The target is a bacteriophage protein from Micromonosporaceae, or possibly one domain of it. The site considered here spans a helical segment, neighbouring strands and adjoining loops, and presents both nonpolar and charged side chains.

The target sequence is: MNLNDVIEEIGAQVGAIAGLRMFDFPPDNLHPPSAWIGYPEDYTFDKTYGRGSDSINSLPLIVAVARVSDRAGRELVGAYVNGSGATSIKAVVEARNNGANGGWAAFDDVQVTGVTFDILTRGGTDYLAALFLLNITGPGST

The starting design is a minibinder of 63 residues: SNYYKYKVINFFKKILSKLGKSPKQVEEYAKEFKKKLKQMPKSASNKEKFDLIFKIVDKFENQ

Predicted structure:
Amino acid sequence: MNLNDVIEEIGAQVGAIAGLRMFDFPPDNLHPPSAWIGYPEDYTFDKTYGRGSDSINSLPLIVAVARVSDRAGRELVGAYVNGSGATSIKAVVEARNNGANGGWAAFDDVQVTGVTFDILTRGGTDYLAALFLLNITGPGST
Amino acid sequence: SNYYKYKVINFFKKILSKLGKSPKQVEEYAKEFKKKLKQMPKSASNKEKFDLIFKIVDKFENQ
């Protein structure tokens, strides 16, 4: 299972959500709502791959929904974290599992296992952020 | 679910702190939020819960 192909394919799926800016890595000025796939706890962690199960565990998908001060923008938090709807991160990310909607090429299955919430400070600006944790399974490597 | 409610309440507190509310105001408003969250139907969606968060935040921005 190729990690870069997994990230690229999930990123393309998330980037299709109307109004959401998907990035390979976050710019200094986020212009919410913005999303990227990152690492847990920033610069100090390497990704962990499952052995024997050929899995990627706890891959973070970060959504900076709005500036804290943006009343209209912050109302979107509920829509992104909901279990259903056109902007539901879980529903969109999982929509191609089991061959649905053309299926996944780089892996077999992805599950959004949880979400955490925090304030993300970047370039002196505070953003409302949701961090979605992804577990991915795919073809075994030898 | 108690872990999820704890996280949502802490997120609410962080928002108020970044909007300049004192620690005492944050705790007072968190009590109101926690009470309203308990009154929601157990079938309430995450969207409905976050809409409540920001309705209460908007109320306190004007104080």

All structures and effects on binding described here come from computation rather than experiment. Each round mutates the best design so far, called the reference, and is judged against it.

Round 1 introduces p.Tyr4Met + p.Lys7Asn in helix 1 of the binder. The original contacts are unknown, since the starting design cannot be placed reliably on the target. The pair is predicted to be advantageous and gives the new reference. Met4 lies against target Val115 and Phe117, while Asn7 only grazes target Thr116 and Phe117. Flexible methionine may suit this nonpolar strand surface, but neither mutation can be credited alone.

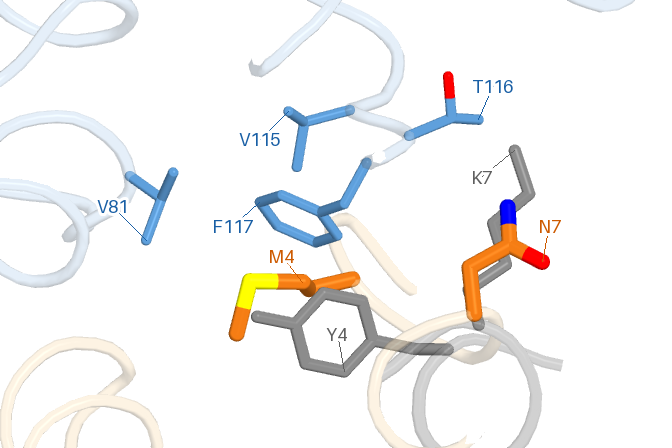
Mutations p.Tyr4Met + p.Lys7Asn, with the old binder overlaid on the new pose, showing old side chains in gray, new ones in orange and target Val81, Val115, Thr116 and Phe117 in blue. Only one of the repeated predictions is pictured each time, with dashes for its possible hydrogen bonds; the text goes by what most predictions agree on, which may be fewer bonds.

Round 2 combines p.Ile15Phe + p.Lys47Tyr. Binder Ile15, in helix 1, touches target Leu128, while Lys47, in helix 3, meets target Gly78 and Asn82 and hydrogen-bonds to the latter through its backbone. The pair is predicted to be tolerated, with no clear gain, so the reference stands. In a shifted pose, Phe15 reaches target Val68, Arg74 and Ile119, and Tyr47 target Val77, Gly78 and Val81. Contacts gained and lost across the interface may roughly cancel.

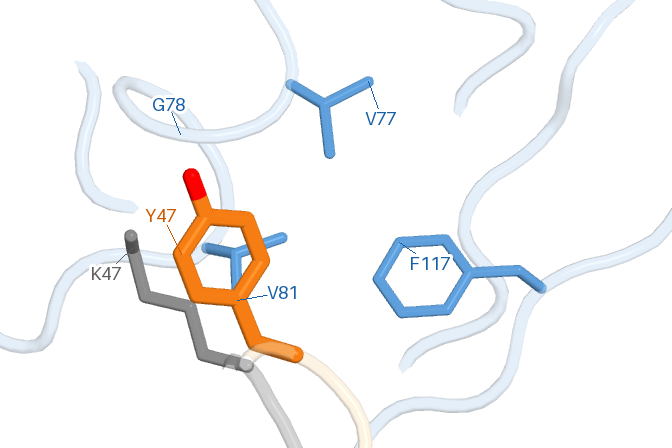
Mutation p.Lys47Tyr near target Val77, Gly78, Val81 and Phe117, with the old binder overlaid on the new pose.

In round 3, p.Phe54Tyr adds a hydroxyl to a helix 3 ring that rests against target Arg74, Val77 and Leu128. The variant is expected to be a weaker binder and is set aside. It has no dependable pose, so one can only infer that a polar group fits poorly in these largely nonpolar surroundings.

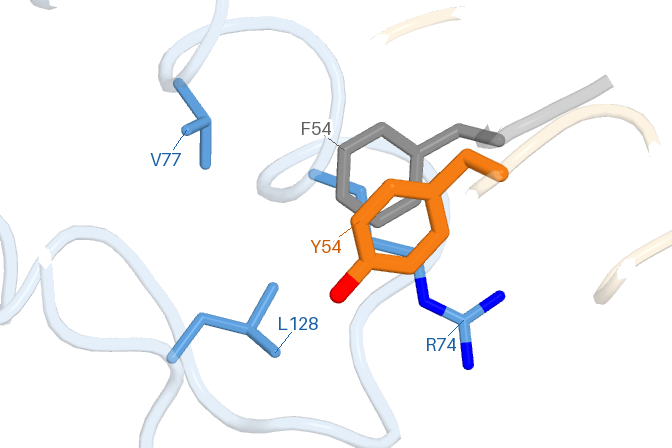
Mutation p.Phe54Tyr beside target Arg74, Val77 and Leu128.

Round 4 tests p.Lys14Ile + p.Ile15Gln in helix 1. Binder Lys14 forms a salt bridge with target Asp118 and touches Ile119, while binder Ile15 meets target Leu128. The change is predicted to be severely damaging and is discarded. No reliable placement emerges. Removing the charge pair and making a nonpolar contact polar could each contribute.

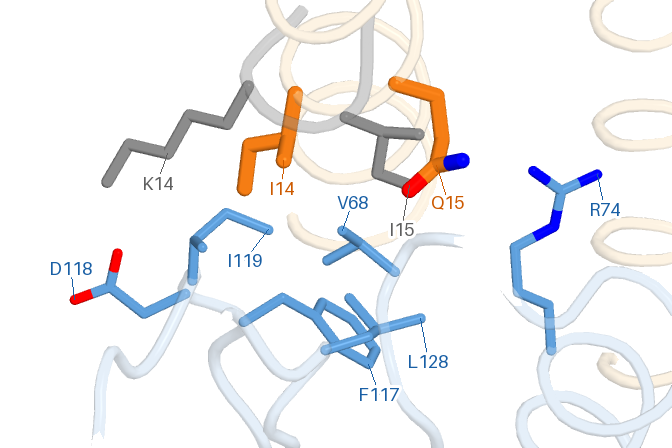
Mutations p.Lys14Ile + p.Ile15Gln among target residues including Asp118, Ile119 and Leu128.

Round 5 makes p.Asn46Leu in helix 3, where the asparagine touches target Val81, hydrogen-bonds to its backbone, and bonds through its own backbone to target Asn82. A stronger binder is expected, and it becomes the reference. Leu46 keeps the Val81 contact without those hydrogen bonds, suggesting that nonpolar packing is worth more here. Helix 1 may also contribute: binder Asn7 gains a hydrogen bond to the backbone of target Phe117, and binder Val8 now touches that residue.

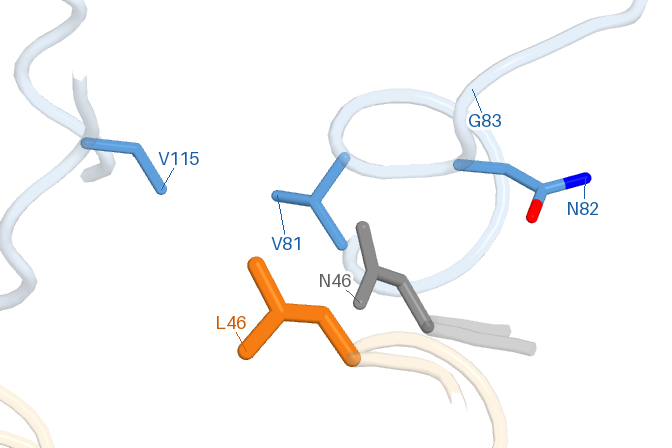
Mutation p.Asn46Leu beside target Val81, Asn82, Gly83 and Val115.

In round 6, p.Phe11Trp enlarges a helix 1 ring that sits among target Phe117, Asp118, Ile119 and Leu128. It is predicted to be highly damaging and is not retained. The binder can no longer be positioned with confidence, perhaps because the bulkier indole is hard to accommodate.

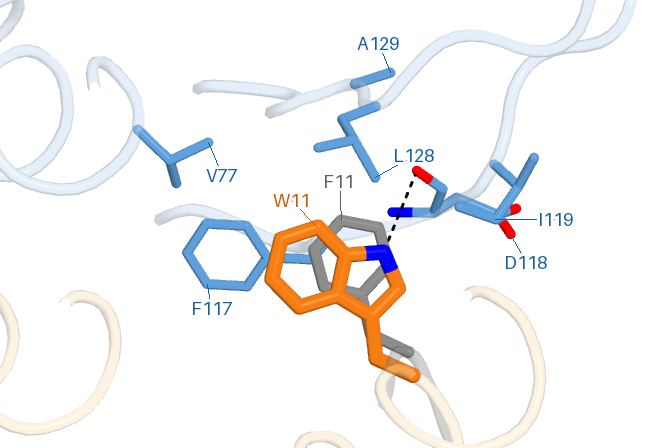
Mutation p.Phe11Trp among target Val77, Phe117, Asp118, Ile119, Leu128 and Ala129.

Round 7 applies p.Phe11Tyr to the same ring, with the same target neighbours. This variant is expected to bind more weakly, leaving the reference unchanged. Tyr11 hydrogen-bonds to the backbone of target Ala129 but loses Leu128, and binder Asn7 loses its bond to target Phe117. The new hydrogen bond apparently does not repay the disturbed contacts.

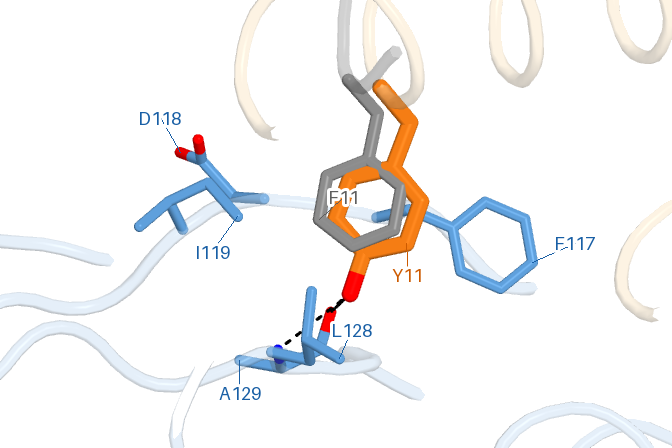
Mutation p.Phe11Tyr with target Phe117, Asp118, Ile119, Leu128 and Ala129.

Round 8 pairs p.Ile15Leu + p.Phe54Tyr, altering two binder residues that touch target Leu128, with Phe54 also meeting target Arg74 and Val77. The combination is predicted to be severely damaging and is dropped. No trustworthy pose is available to explain this. Tyr54 is already unfavourable alone, and the differently branched Leu15 may add to the cost.

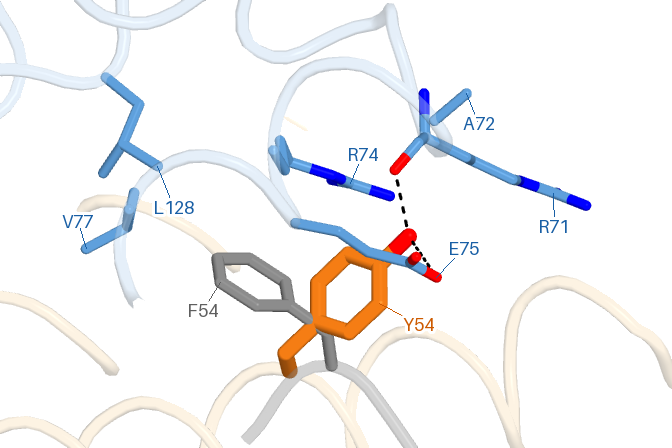
Mutation p.Phe54Tyr among target residues including Arg74, Val77 and Leu128.

Round 9 introduces p.Asn62Asp in the binder's C-terminal loop, where the asparagine hydrogen-bonds to target Arg71. The mutation is predicted to be advantageous and is carried forward. Asp62 forms a salt bridge with the same arginine, probably adding electrostatic attraction with almost no change in shape.

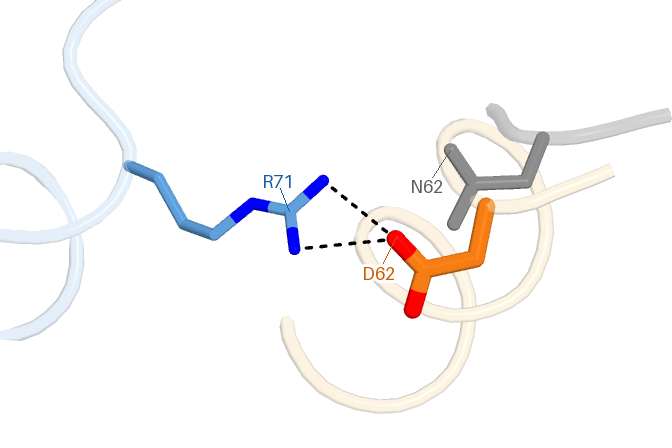
Mutation p.Asn62Asp beside target Arg71.

In round 10, p.Phe50Val shrinks a helix 3 side chain that contacts target Val77, Val81 and Phe117. The result is expected to be a much stronger binder and becomes the reference. Val50 retains target Val77 and Phe117 but not Val81, and binder Asp58 no longer lies close to the like-charged target Glu75. The smaller residue may let the helix settle more comfortably and ease that repulsion, although the contacts do not fully explain so large a gain.

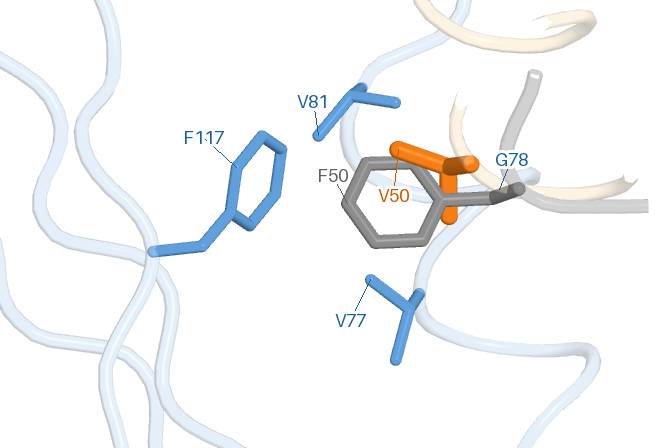
Mutation p.Phe50Val with target Val77, Gly78, Val81 and Phe117.

Round 11 tests p.Leu19Ser + p.Phe54Gly. Binder Leu19, in helix 1, leans on target Val68, and Phe54 on target Arg74, Val77 and Leu128. A far weaker binder is expected, so the reference stays. Ser19 only brushes Val68, Gly54 makes no lasting contact, and binder Asn7 loses its hydrogen bond to the target. Lost nonpolar packing is the likely cause, and glycine may also destabilise the helix.

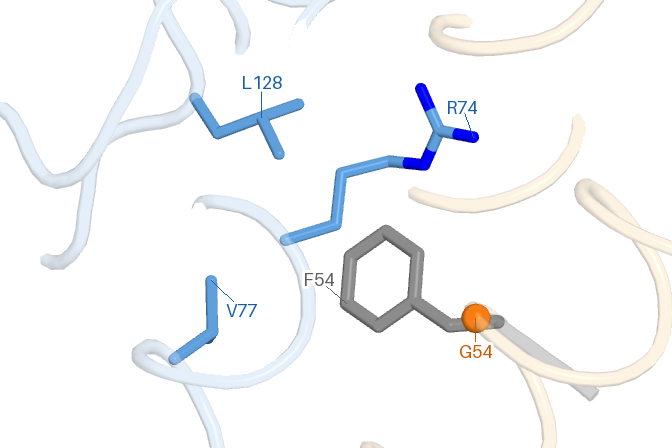
Mutation p.Phe54Gly beside target Arg74, Val77 and Leu128.

Round 12 repeats p.Phe11Trp in the present reference, where Phe11 still touches target Phe117, Asp118, Ile119 and Leu128. It is predicted to be damaging and is set aside. This time a pose is obtained, in which Trp11 keeps those neighbours, adds target Val77 and hydrogen-bonds to the backbone of Asp118. These contacts do not explain the loss, though strain from the larger ring is possible.

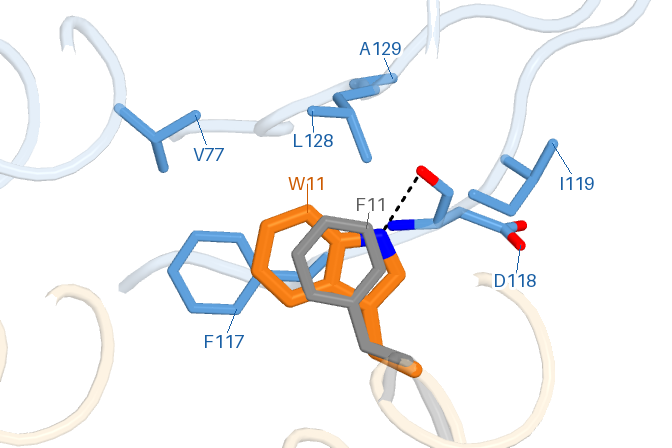
Mutation p.Phe11Trp with target Val77, Phe117, Asp118, Ile119, Leu128 and Ala129.

Round 13 combines p.Lys18Gln + p.Phe54Met. Binder Lys18, in helix 1, touches target Ile119 and forms a salt bridge with Asp126, while Phe54 meets target Arg74, Val77 and Leu128. The variant is expected to be a weaker binder and is not kept. Gln18 retains both neighbours and adds target Val68 but loses the salt bridge, and Met54 keeps the ring's partners. The missing charge, the missing ring or the renewed approach of binder Asp58 to target Glu75 could be responsible.

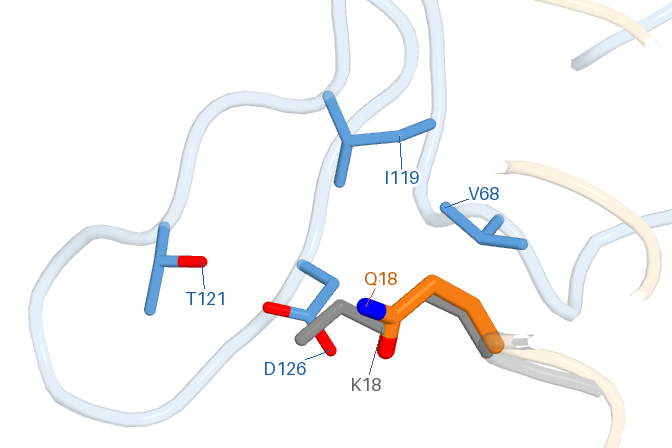
Mutation p.Lys18Gln near target Val68, Ile119, Thr121 and Asp126.

Round 14 makes p.Val8Leu + p.Leu16Met in helix 1, where Val8 touches target Phe117 and Leu16 has no persistent target contact. Together they are predicted to be advantageous, and both enter the reference. Leu8 stays against Phe117, and Met16 remains outside the interface. Binder Val50 gains target Gly78, while binder Asp58 loses its salt bridge with target Arg71. The longer leucine may fit better and favours helix formation more than valine does, but its effect is not isolated.

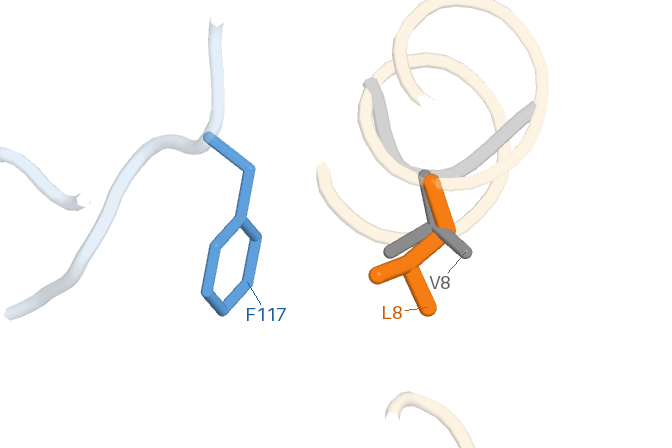
Mutation p.Val8Leu beside target Phe117.

In round 15, p.Phe11Leu + p.Ile15Leu replaces the ring lying among target Phe117, Asp118, Ile119 and Leu128, along with the isoleucine touching Leu128. The pair is predicted to be damaging, and the reference holds. Leu11 keeps the same partners, whereas Leu15 trades target Leu128 for Val68, and binder Asp58 again nears target Glu75. Leucine may fill either space less well despite being nonpolar.

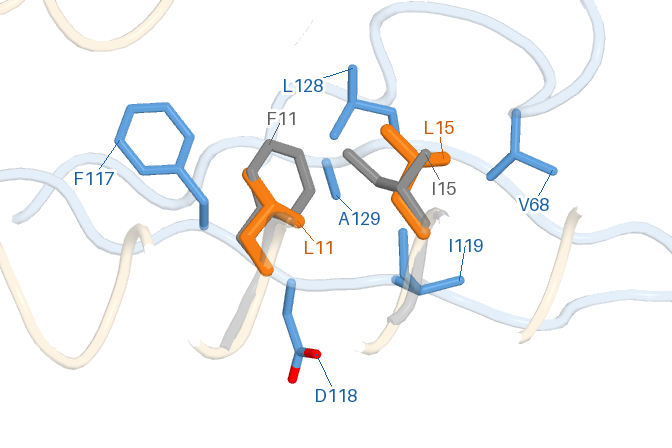
Mutations p.Phe11Leu + p.Ile15Leu among target residues including Val68, Phe117, Ile119 and Leu128.

Round 16 introduces p.Leu46Phe + p.Lys47Gln in helix 3. Binder Leu46 now touches target Val81 and Phe117, and Lys47 target Gly78 and Asn82. The variant is expected to be a much weaker binder and is discarded. Phe46 adds target Val115 and Gln47 hydrogen-bonds to target Asn82, but binder Asn7 loses its hold on target Thr116 and Phe117, and binder Asp58 approaches target Glu75. The local gains may come at the expense of how the whole binder sits.

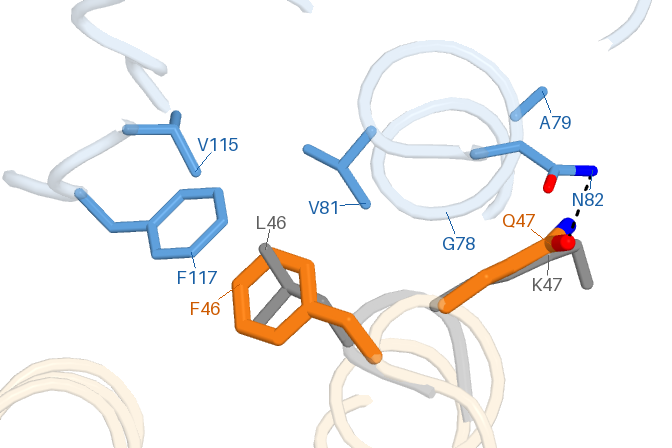
Mutations p.Leu46Phe + p.Lys47Gln with target Gly78, Ala79, Val81, Asn82, Val115 and Phe117.

The best design overall is the reference from round 14, carrying p.Tyr4Met + p.Lys7Asn + p.Val8Leu + p.Leu16Met + p.Asn46Leu + p.Phe50Val + p.Asn62Asp. Its interface is modelled with confidence, and it is expected to be a far stronger binder than the starting design.

Its sequence is: SNYMKYNLINFFKKIMSKLGKSPKQVEEYAKEFKKKLKQMPKSASLKEKVDLIFKIVDKFEDQ

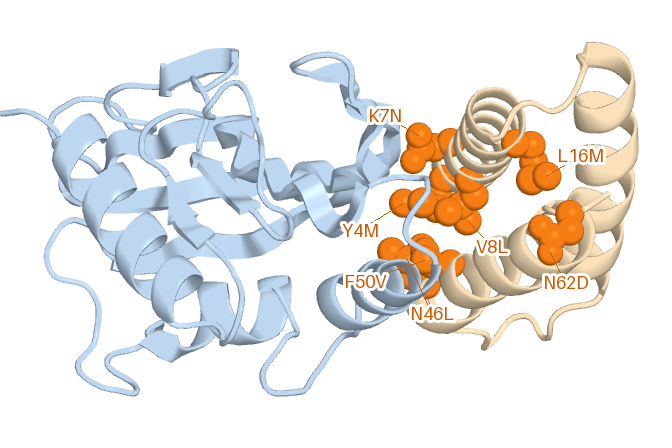
The whole final complex, with the target in pale blue, the binder in pale orange and side chains that differ from the start as orange spheres.

For this target, the predictions favour a nonpolar core of carefully sized side chains on two helices. On binder helix 1, Met4, Leu8, Phe11 and Ile15 cover the target strands around Phe117 and Leu128, Leu19 reaches target Val68, and the small polar Asn7 bonds to the strand backbone. On helix 3, they favour leucine at 46, compact valine at 50 and phenylalanine at 54, spanning target Val81, Val77 and Leu128. Complementary charges border this core: binder Lys14 and Lys18 pair with target Asp118 and Asp126, and binder Asp58, Glu61 and Asp62 face target Arg71 and Arg74.

The predictions disfavour a hydroxyl on the ring at binder position 11 or 54, tryptophan at 11 and a bulky ring at 50. Less directly, because the evidence comes from paired mutations, they argue against removing the rings at 11 and 54 or the lysines at 14 and 18, and against phenylalanine at 46 with glutamine at 47. Extra contacts do not by themselves improve predicted binding, and the favoured designs preserve the hydrogen bond from binder Asn7 while keeping binder Asp58 clear of target Glu75.